User: A tryptophan on a helix is the most distinctive residue of this site, on a bacterial DUF4214 domain-containing protein. The binder is a nanobody, and both chains are numbered sequentially.

Target: MKSALDEQIREFSPVDGSFLPLEGYFEEAFSSADPSEYYDAIFNLFERFPDDDGAGVFWSALHGMEAVGGYEEKLLAYFQRYPSEMTRTMLRRIRNSGVKQIGTTTIEGLL

Starting nanobody: DVQLQASGGGSVQAGGSLRLSCVASQNVSGFDAVGWYRQVPGSQRERVALIYDDEIRYAGSVEGRFTISRDNAKNSIYLQMNNLKPEDSAVYYCRADYGSDYWGQGTQVTVSS

Backbone model:
């Protein structure tokens, strides 16, 4: 069963163009017992706004996932399905940290 | 912990220029990403410009008039704003990513017709 918070992120639509409510949702998600439960909702959000960084707000989710870990296989799957600014950014950050592949997929070839 | 200090705002007439600066509080090598965002009271914050890796992106409304740049040795981010228009009036915020995400306190730009 998906939590109410997962649904709020997954179904988020900006009112008057504002992404600011997501800051609170991300704070709650990354303070939860298992933040990785929200990864699909967050990647779905990035997919819905593929040329956007949420006026900077999406970076909070990026940093949260990087701190928690365990996102790389999902990141790859979402990027290969439908690239977005945020998923491309996350892949480049992994590559720039010295990591050359996710599973059997070489990152350099994707970028 | 990095703090960003934004400056360079002010009042200008339409057609004028301003240069915004954003300086980090400590000497760090290389921001991973830098950007400028602006907010008009009563409206959403919008991205104006972003440098990430070797890519630079501008909002369509400022392309050709604004130039983002950085000087990593001085831990500084700049926004050169030329041919300013009244619709460019806003509070401008810098953002830098260095392991974490850091925001400046904002600097007011007011363009009179």

How do they fit together?

Advisor: Every structure and outcome here is computed, with no assay behind it. The tryptophan is target W59, touched by binder A33, R95 and D97, with target H63 nearby. Binder CDR1 and CDR2 meet a helix carrying E85, T89 and the basic R92, R93 and R95, while the framework covers target D53, A55 and G56. Each trial is compared with the incumbent, the best design so far.

User: Does the CDR1 substitution D32F weaken or strengthen predicted binding?

Advisor: Neither; the prediction is about steady. Binder D32 forms a salt bridge with target R93, whereas phenylalanine rests against target W59, T89 and R93. The added nonpolar contact may roughly offset the lost charge pair. The starting design remains the incumbent.

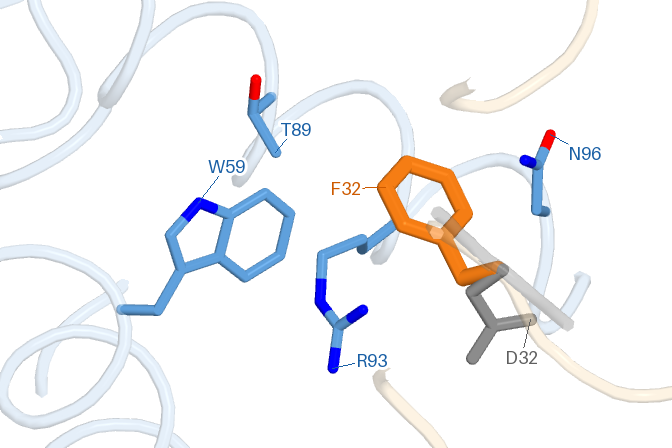
D32F with target W59, T89, R93 and N96; the old side chain is gray, the new one orange and the target's residues blue. Here and below, any dashes link polar atoms that lie close in one sampled model; the text counts only contacts that most of the models share.

User: Is the combination of Y52W and D53P in CDR2 with D97W in CDR3 favourable?

Advisor: No, it is predicted to be highly unfavourable, and is dropped. In the incumbent, binder Y52 lies against target T89, R92 and R93, binder D53 pairs with target R95, and binder D97 engages target W59, H63 and R93. The variant cannot be placed reliably. Removing two paired acids may contribute, but no substitution is isolated.

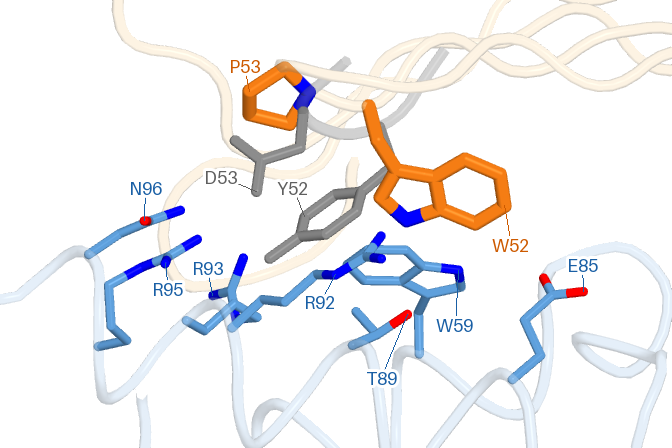
Y52W and D53P overlaid on the earlier pose, near target W59, R92, R93 and R95.

User: Would D32N, Y52W and R57Y make a stronger or weaker candidate?

Advisor: Far weaker, by prediction, so the incumbent stays. Neutral side chains cannot reproduce the salt bridges from binder D32 to target R93 and binder R57 to target E85, and again no dependable pose emerges. Both trials share Y52W, which makes its bulk a suspect without proving it responsible.

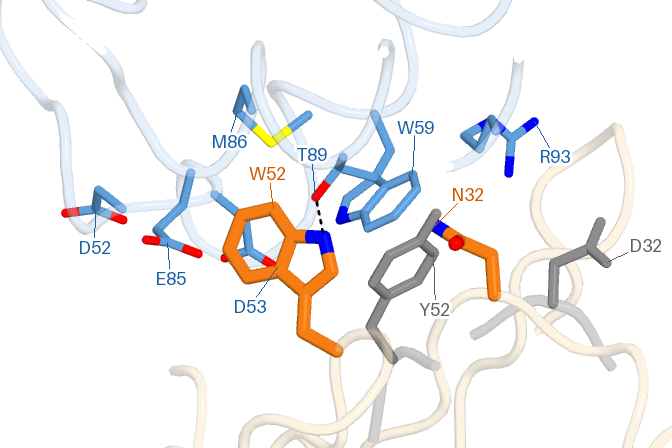
Y52W and D32N near target W59, E85, T89 and R93.

User: What would you expect from Y52I and D53E, with G99T in CDR3?

Advisor: Expect stronger binding, probably; this becomes the incumbent. Binder I52 touches target E85, giving up the tyrosine's contacts. Binder E53, one carbon longer than aspartate, keeps the salt bridge to target R95, lies against R92 and hydrogen-bonds to N96. Binder T99 makes a backbone hydrogen bond to target H63, which glycine only grazed. Any of the three could contribute.

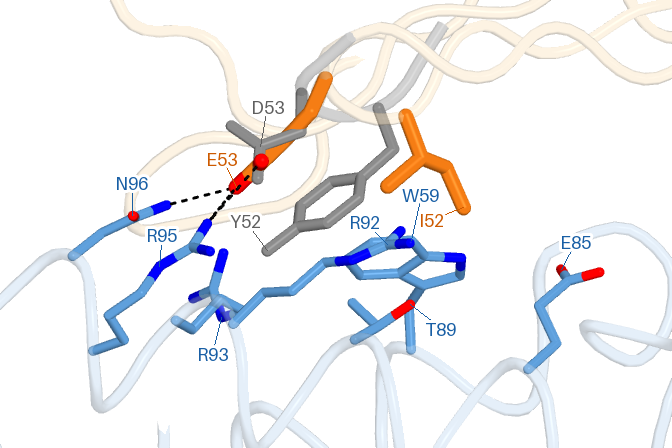
Y52I and D53E with target E85, R92, R95 and N96.

User: Do E55I in CDR2 and T99I and D101W in CDR3 weaken or strengthen predicted binding?

Advisor: They weaken it in the prediction and are discarded. Binder W101 settles against target W59 and H63, which aspartate only brushed. However, isoleucine at 55 cannot keep the salt bridge to target R92, position 99 loses its bond to H63, and binder R57 stops packing against target E85. Those losses may outweigh the aromatic contact.

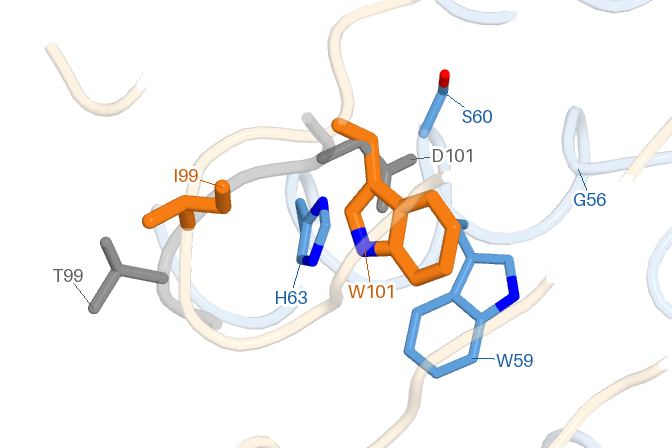
D101W and T99I near target G56, W59, S60 and H63.

User: Is R57K, in CDR2, a favourable change?

Advisor: Yes, it is predicted to be favourable, and joins the incumbent. Both arginine and lysine lie against target E85 and form a salt bridge with it. Lysine's smaller charged tip might fit more easily, but the contacts do not explain the gain.

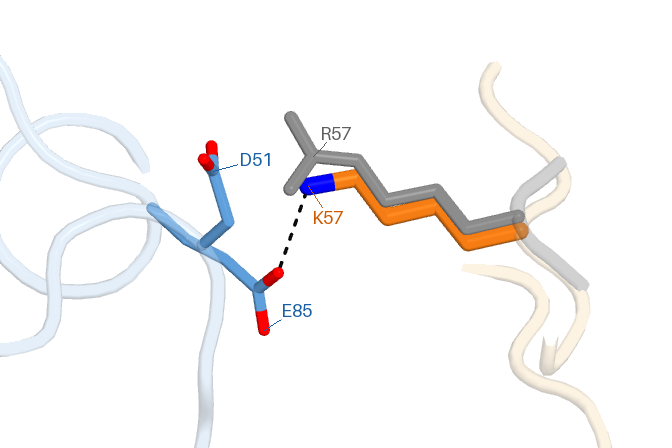
R57K with target D51 and E85.

User: Would a binder carrying A33W, E53D and R95W be stronger or weaker?

Advisor: Much weaker, the prediction suggests, and it is set aside. Binder A33 in CDR1 and R95 in CDR3 both touch target W59, and that arginine also pairs with target D53. Two tryptophans could crowd this spot, while shortening binder E53 could cost its reach to target N96. With no trustworthy pose, these remain guesses.

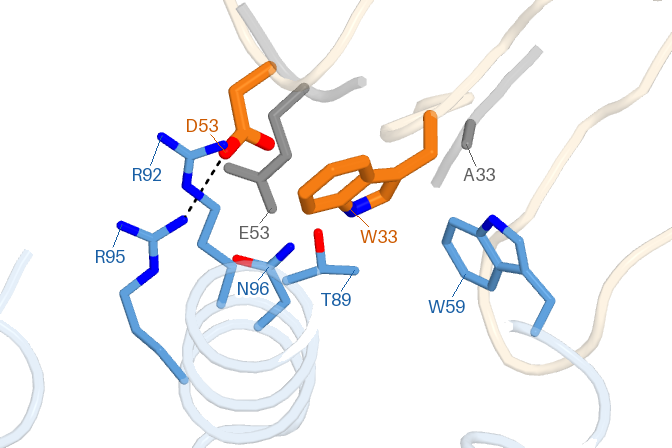
E53D and A33W near target W59, R92, R95 and N96.

User: What would you expect from D101S?

Advisor: Expect much weaker binding, likely, so it is not kept. Binder D101 only skims target G56, W59, S60 and H63, and serine makes no lasting contact. Elsewhere, binder R95 loses target D53 and W59, and binder K57 stops packing against target E85. New contacts appear, including binder Y98 on target W59, so the interface seems to shift. The local contacts do not explain so large a drop.

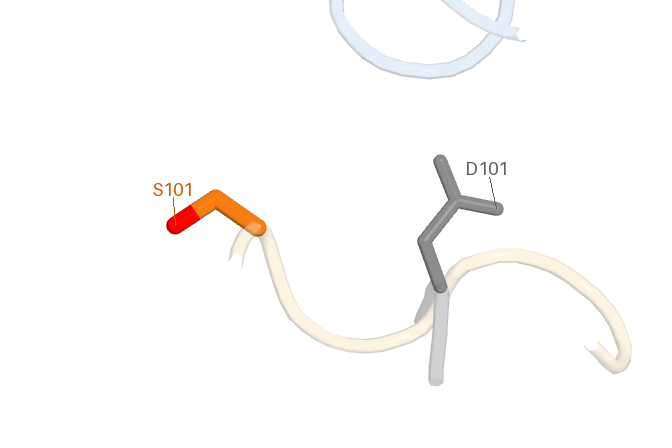
D101S, with the earlier binder overlaid on the new pose and no target residue near enough to draw.

User: Does A33L weaken or strengthen predicted binding?

Advisor: It weakens the predicted binding, and alanine stays. Both side chains touch target W59, but with leucine, binder Y37 loses its packing against target G56. The larger residue may push the neighbouring framework slightly away.

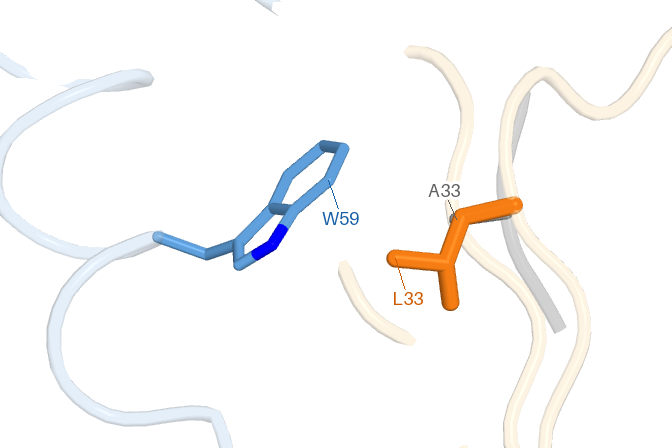
A33L beside target W59.

User: Is Y98E, in CDR3, favourable?

Advisor: No, it is computed to be very unfavourable, and is rejected. The backbone hydrogen bond from binder Y98 to target R93 gives way to a glancing contact. Binder E53 gains a salt bridge to target R92 but loses its bond to N96, binder E55 loses its bridge to R92, and binder K57 no longer packs against target E85. An acid placed near an arginine does not necessarily pair with it.

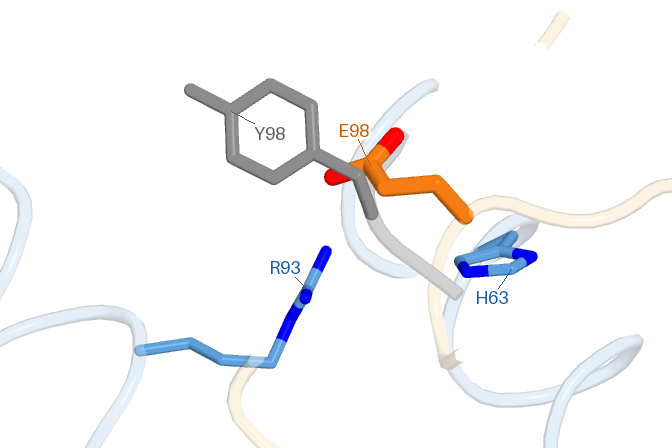
Y98E near target H63 and R93.

User: Would D32F make the present incumbent a stronger or weaker candidate?

Advisor: Stronger, according to the prediction, and it is carried forward. Phenylalanine again gives up the salt bridge to target R93, but now contacts R92 as well as W59, T89 and R93. Aromatic rings can sit well against arginine's flat tip and carbon chain. Binder Y37, R45 and W103 gain framework contacts, although binder R95 loses its bridge to target D53. This substitution was neutral in the starting design; perhaps replacing the bulky binder Y52 has made room for it.

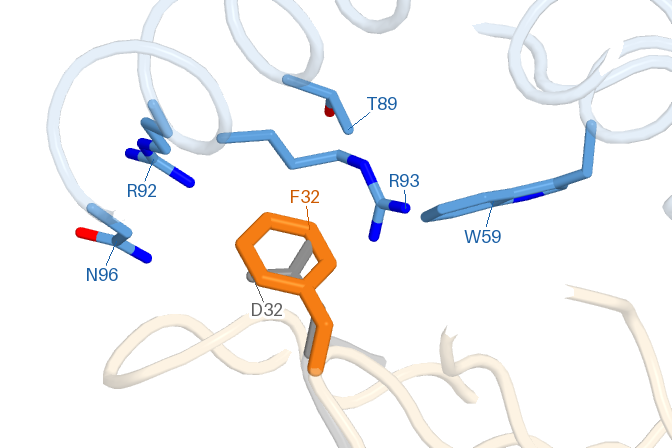
D32F with target W59, T89, R92, R93 and N96.

User: What would you expect from Y98D, S100K and D101S together in CDR3?

Advisor: Expect stronger binding, probably; all three enter the incumbent. Binder D98 makes a backbone hydrogen bond to target R93, which the tyrosine only brushes in the preceding design. Position 100 just grazes target H63 before and after, and position 101 stays peripheral. Binder Y37 loses its packing on target D53, and binder R45 its bridge to target E23. The contacts explain little, and no substitution can take the credit. Since D101S alone did badly earlier, its effect seems to depend on context.

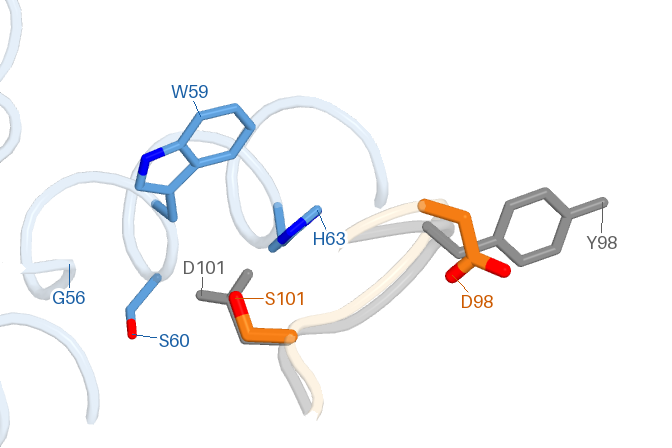
D101S and Y98D near target G56, W59, S60 and H63.

User: Does D97N weaken or strengthen predicted binding?

Advisor: It weakens it sharply in the prediction, so aspartate stays. Binder D97 lies against target W59, hydrogen-bonds to H63 and forms a salt bridge with R93. Asparagine is nearly the same size but uncharged, and leaves no reliable pose. This single substitution suggests that the carboxylate itself matters.

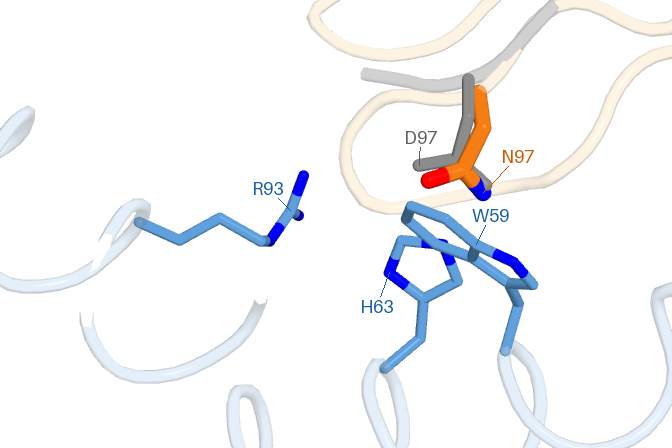
D97N overlaid on the earlier pose, with target W59, H63 and R93.

User: Is F32W a favourable change?

Advisor: No, it is predicted to be unfavourable, and phenylalanine remains. Tryptophan keeps target W59, R92 and R93 and reaches N96, but loses T89. Binder E53 also stops packing against target R92. The larger ring seems to fit less well and disturb its neighbour.

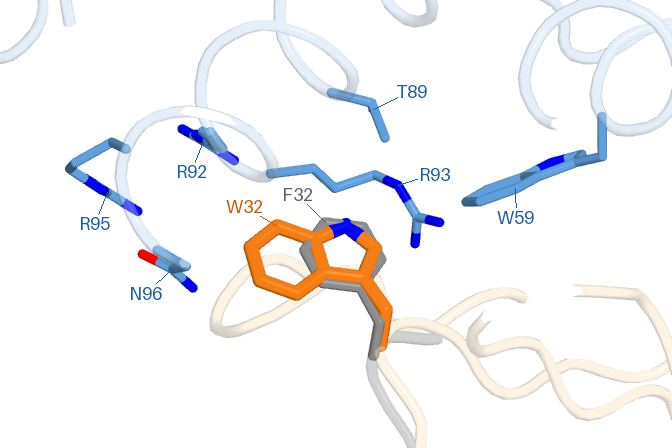
F32W with target W59, T89, R92, R93 and N96.

User: Would the D98S variant be a stronger or weaker candidate?

Advisor: Neither; it seems equivalent in the prediction, and the incumbent stands. Serine keeps the backbone hydrogen bond to target R93, and binder Y37 regains its packing on target D53. A bond made by the main chain needs no side-chain charge, which may be why the acid is dispensable.

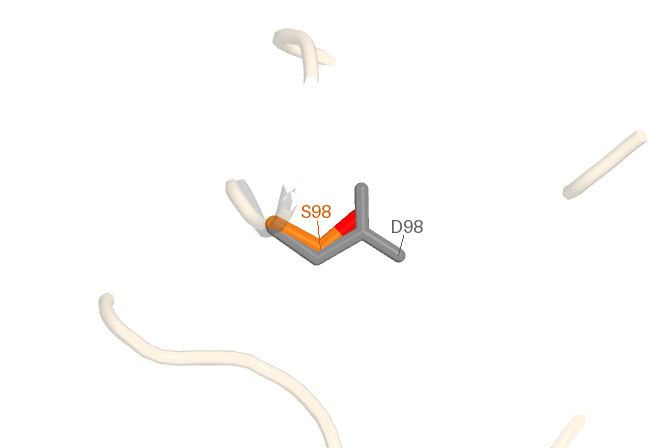
D98S, with no target residue near enough to draw.

User: What would you expect from E55D, D97Y and S101N?

Advisor: Expect far weaker binding, likely; none is kept. Binder D55 preserves the salt bridge to target R92, binder N101 gains a hydrogen bond to target E23, and binder I52 now touches target W59. Binder Y97 still rests on W59 but loses the bonds to H63 and R93. Given D97N, that loss is the likeliest cause, though this trial does not isolate it.

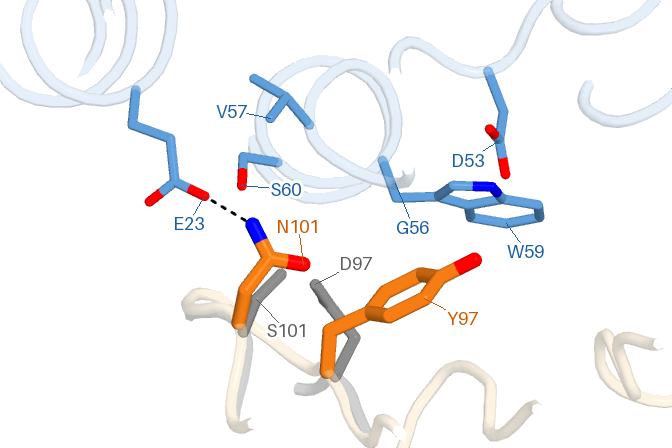
D97Y and S101N, with the earlier binder overlaid on the new pose, near target E23, G56, W59 and S60.

User: Which design is best overall?

Advisor: The one carrying D32F, Y52I, D53E, R57K, Y98D, G99T, S100K and D101S. It has a confidently modelled interface and is predicted to bind far better than the start.

Final nanobody: DVQLQASGGGSVQAGGSLRLSCVASQNVSGFFAVGWYRQVPGSQRERVALIIEDEIKYAGSVEGRFTISRDNAKNSIYLQMNNLKPEDSAVYYCRADDTKSYWGQGTQVTVSS

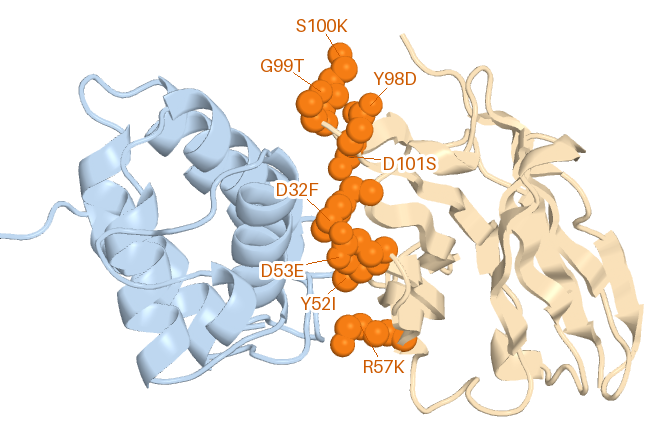
The whole final complex, with the target pale blue, the binder pale orange and the changed side chains as orange spheres.

User: What does this target want from a binder?

Advisor: The predictions favour a closely fitted patch around target W59, bordered by complementary charges. Binder 97 needs aspartate, which links target W59, H63 and R93. Binder 33 prefers small alanine, and 32 prefers phenylalanine, at least with the revised CDR2.

In the best design, binder E53 and E55 meet target R92, with E53 also reaching target R95 and N96, while binder K57 pairs with target E85. Binder R95 rests on target W59, and framework Y37, Q44, R45 and R47 hold the target's loops. Binder 98 and 99 bond through their backbones, with aspartate or serine both acceptable at 98.

The predictions argue against removing the acid at binder 97, enlarging 33, or placing tryptophan at 32 or glutamate at 98. Tryptophan at 52 is suspect, though never tried alone. Substitutions at 32 and 101 need judging together with their neighbours.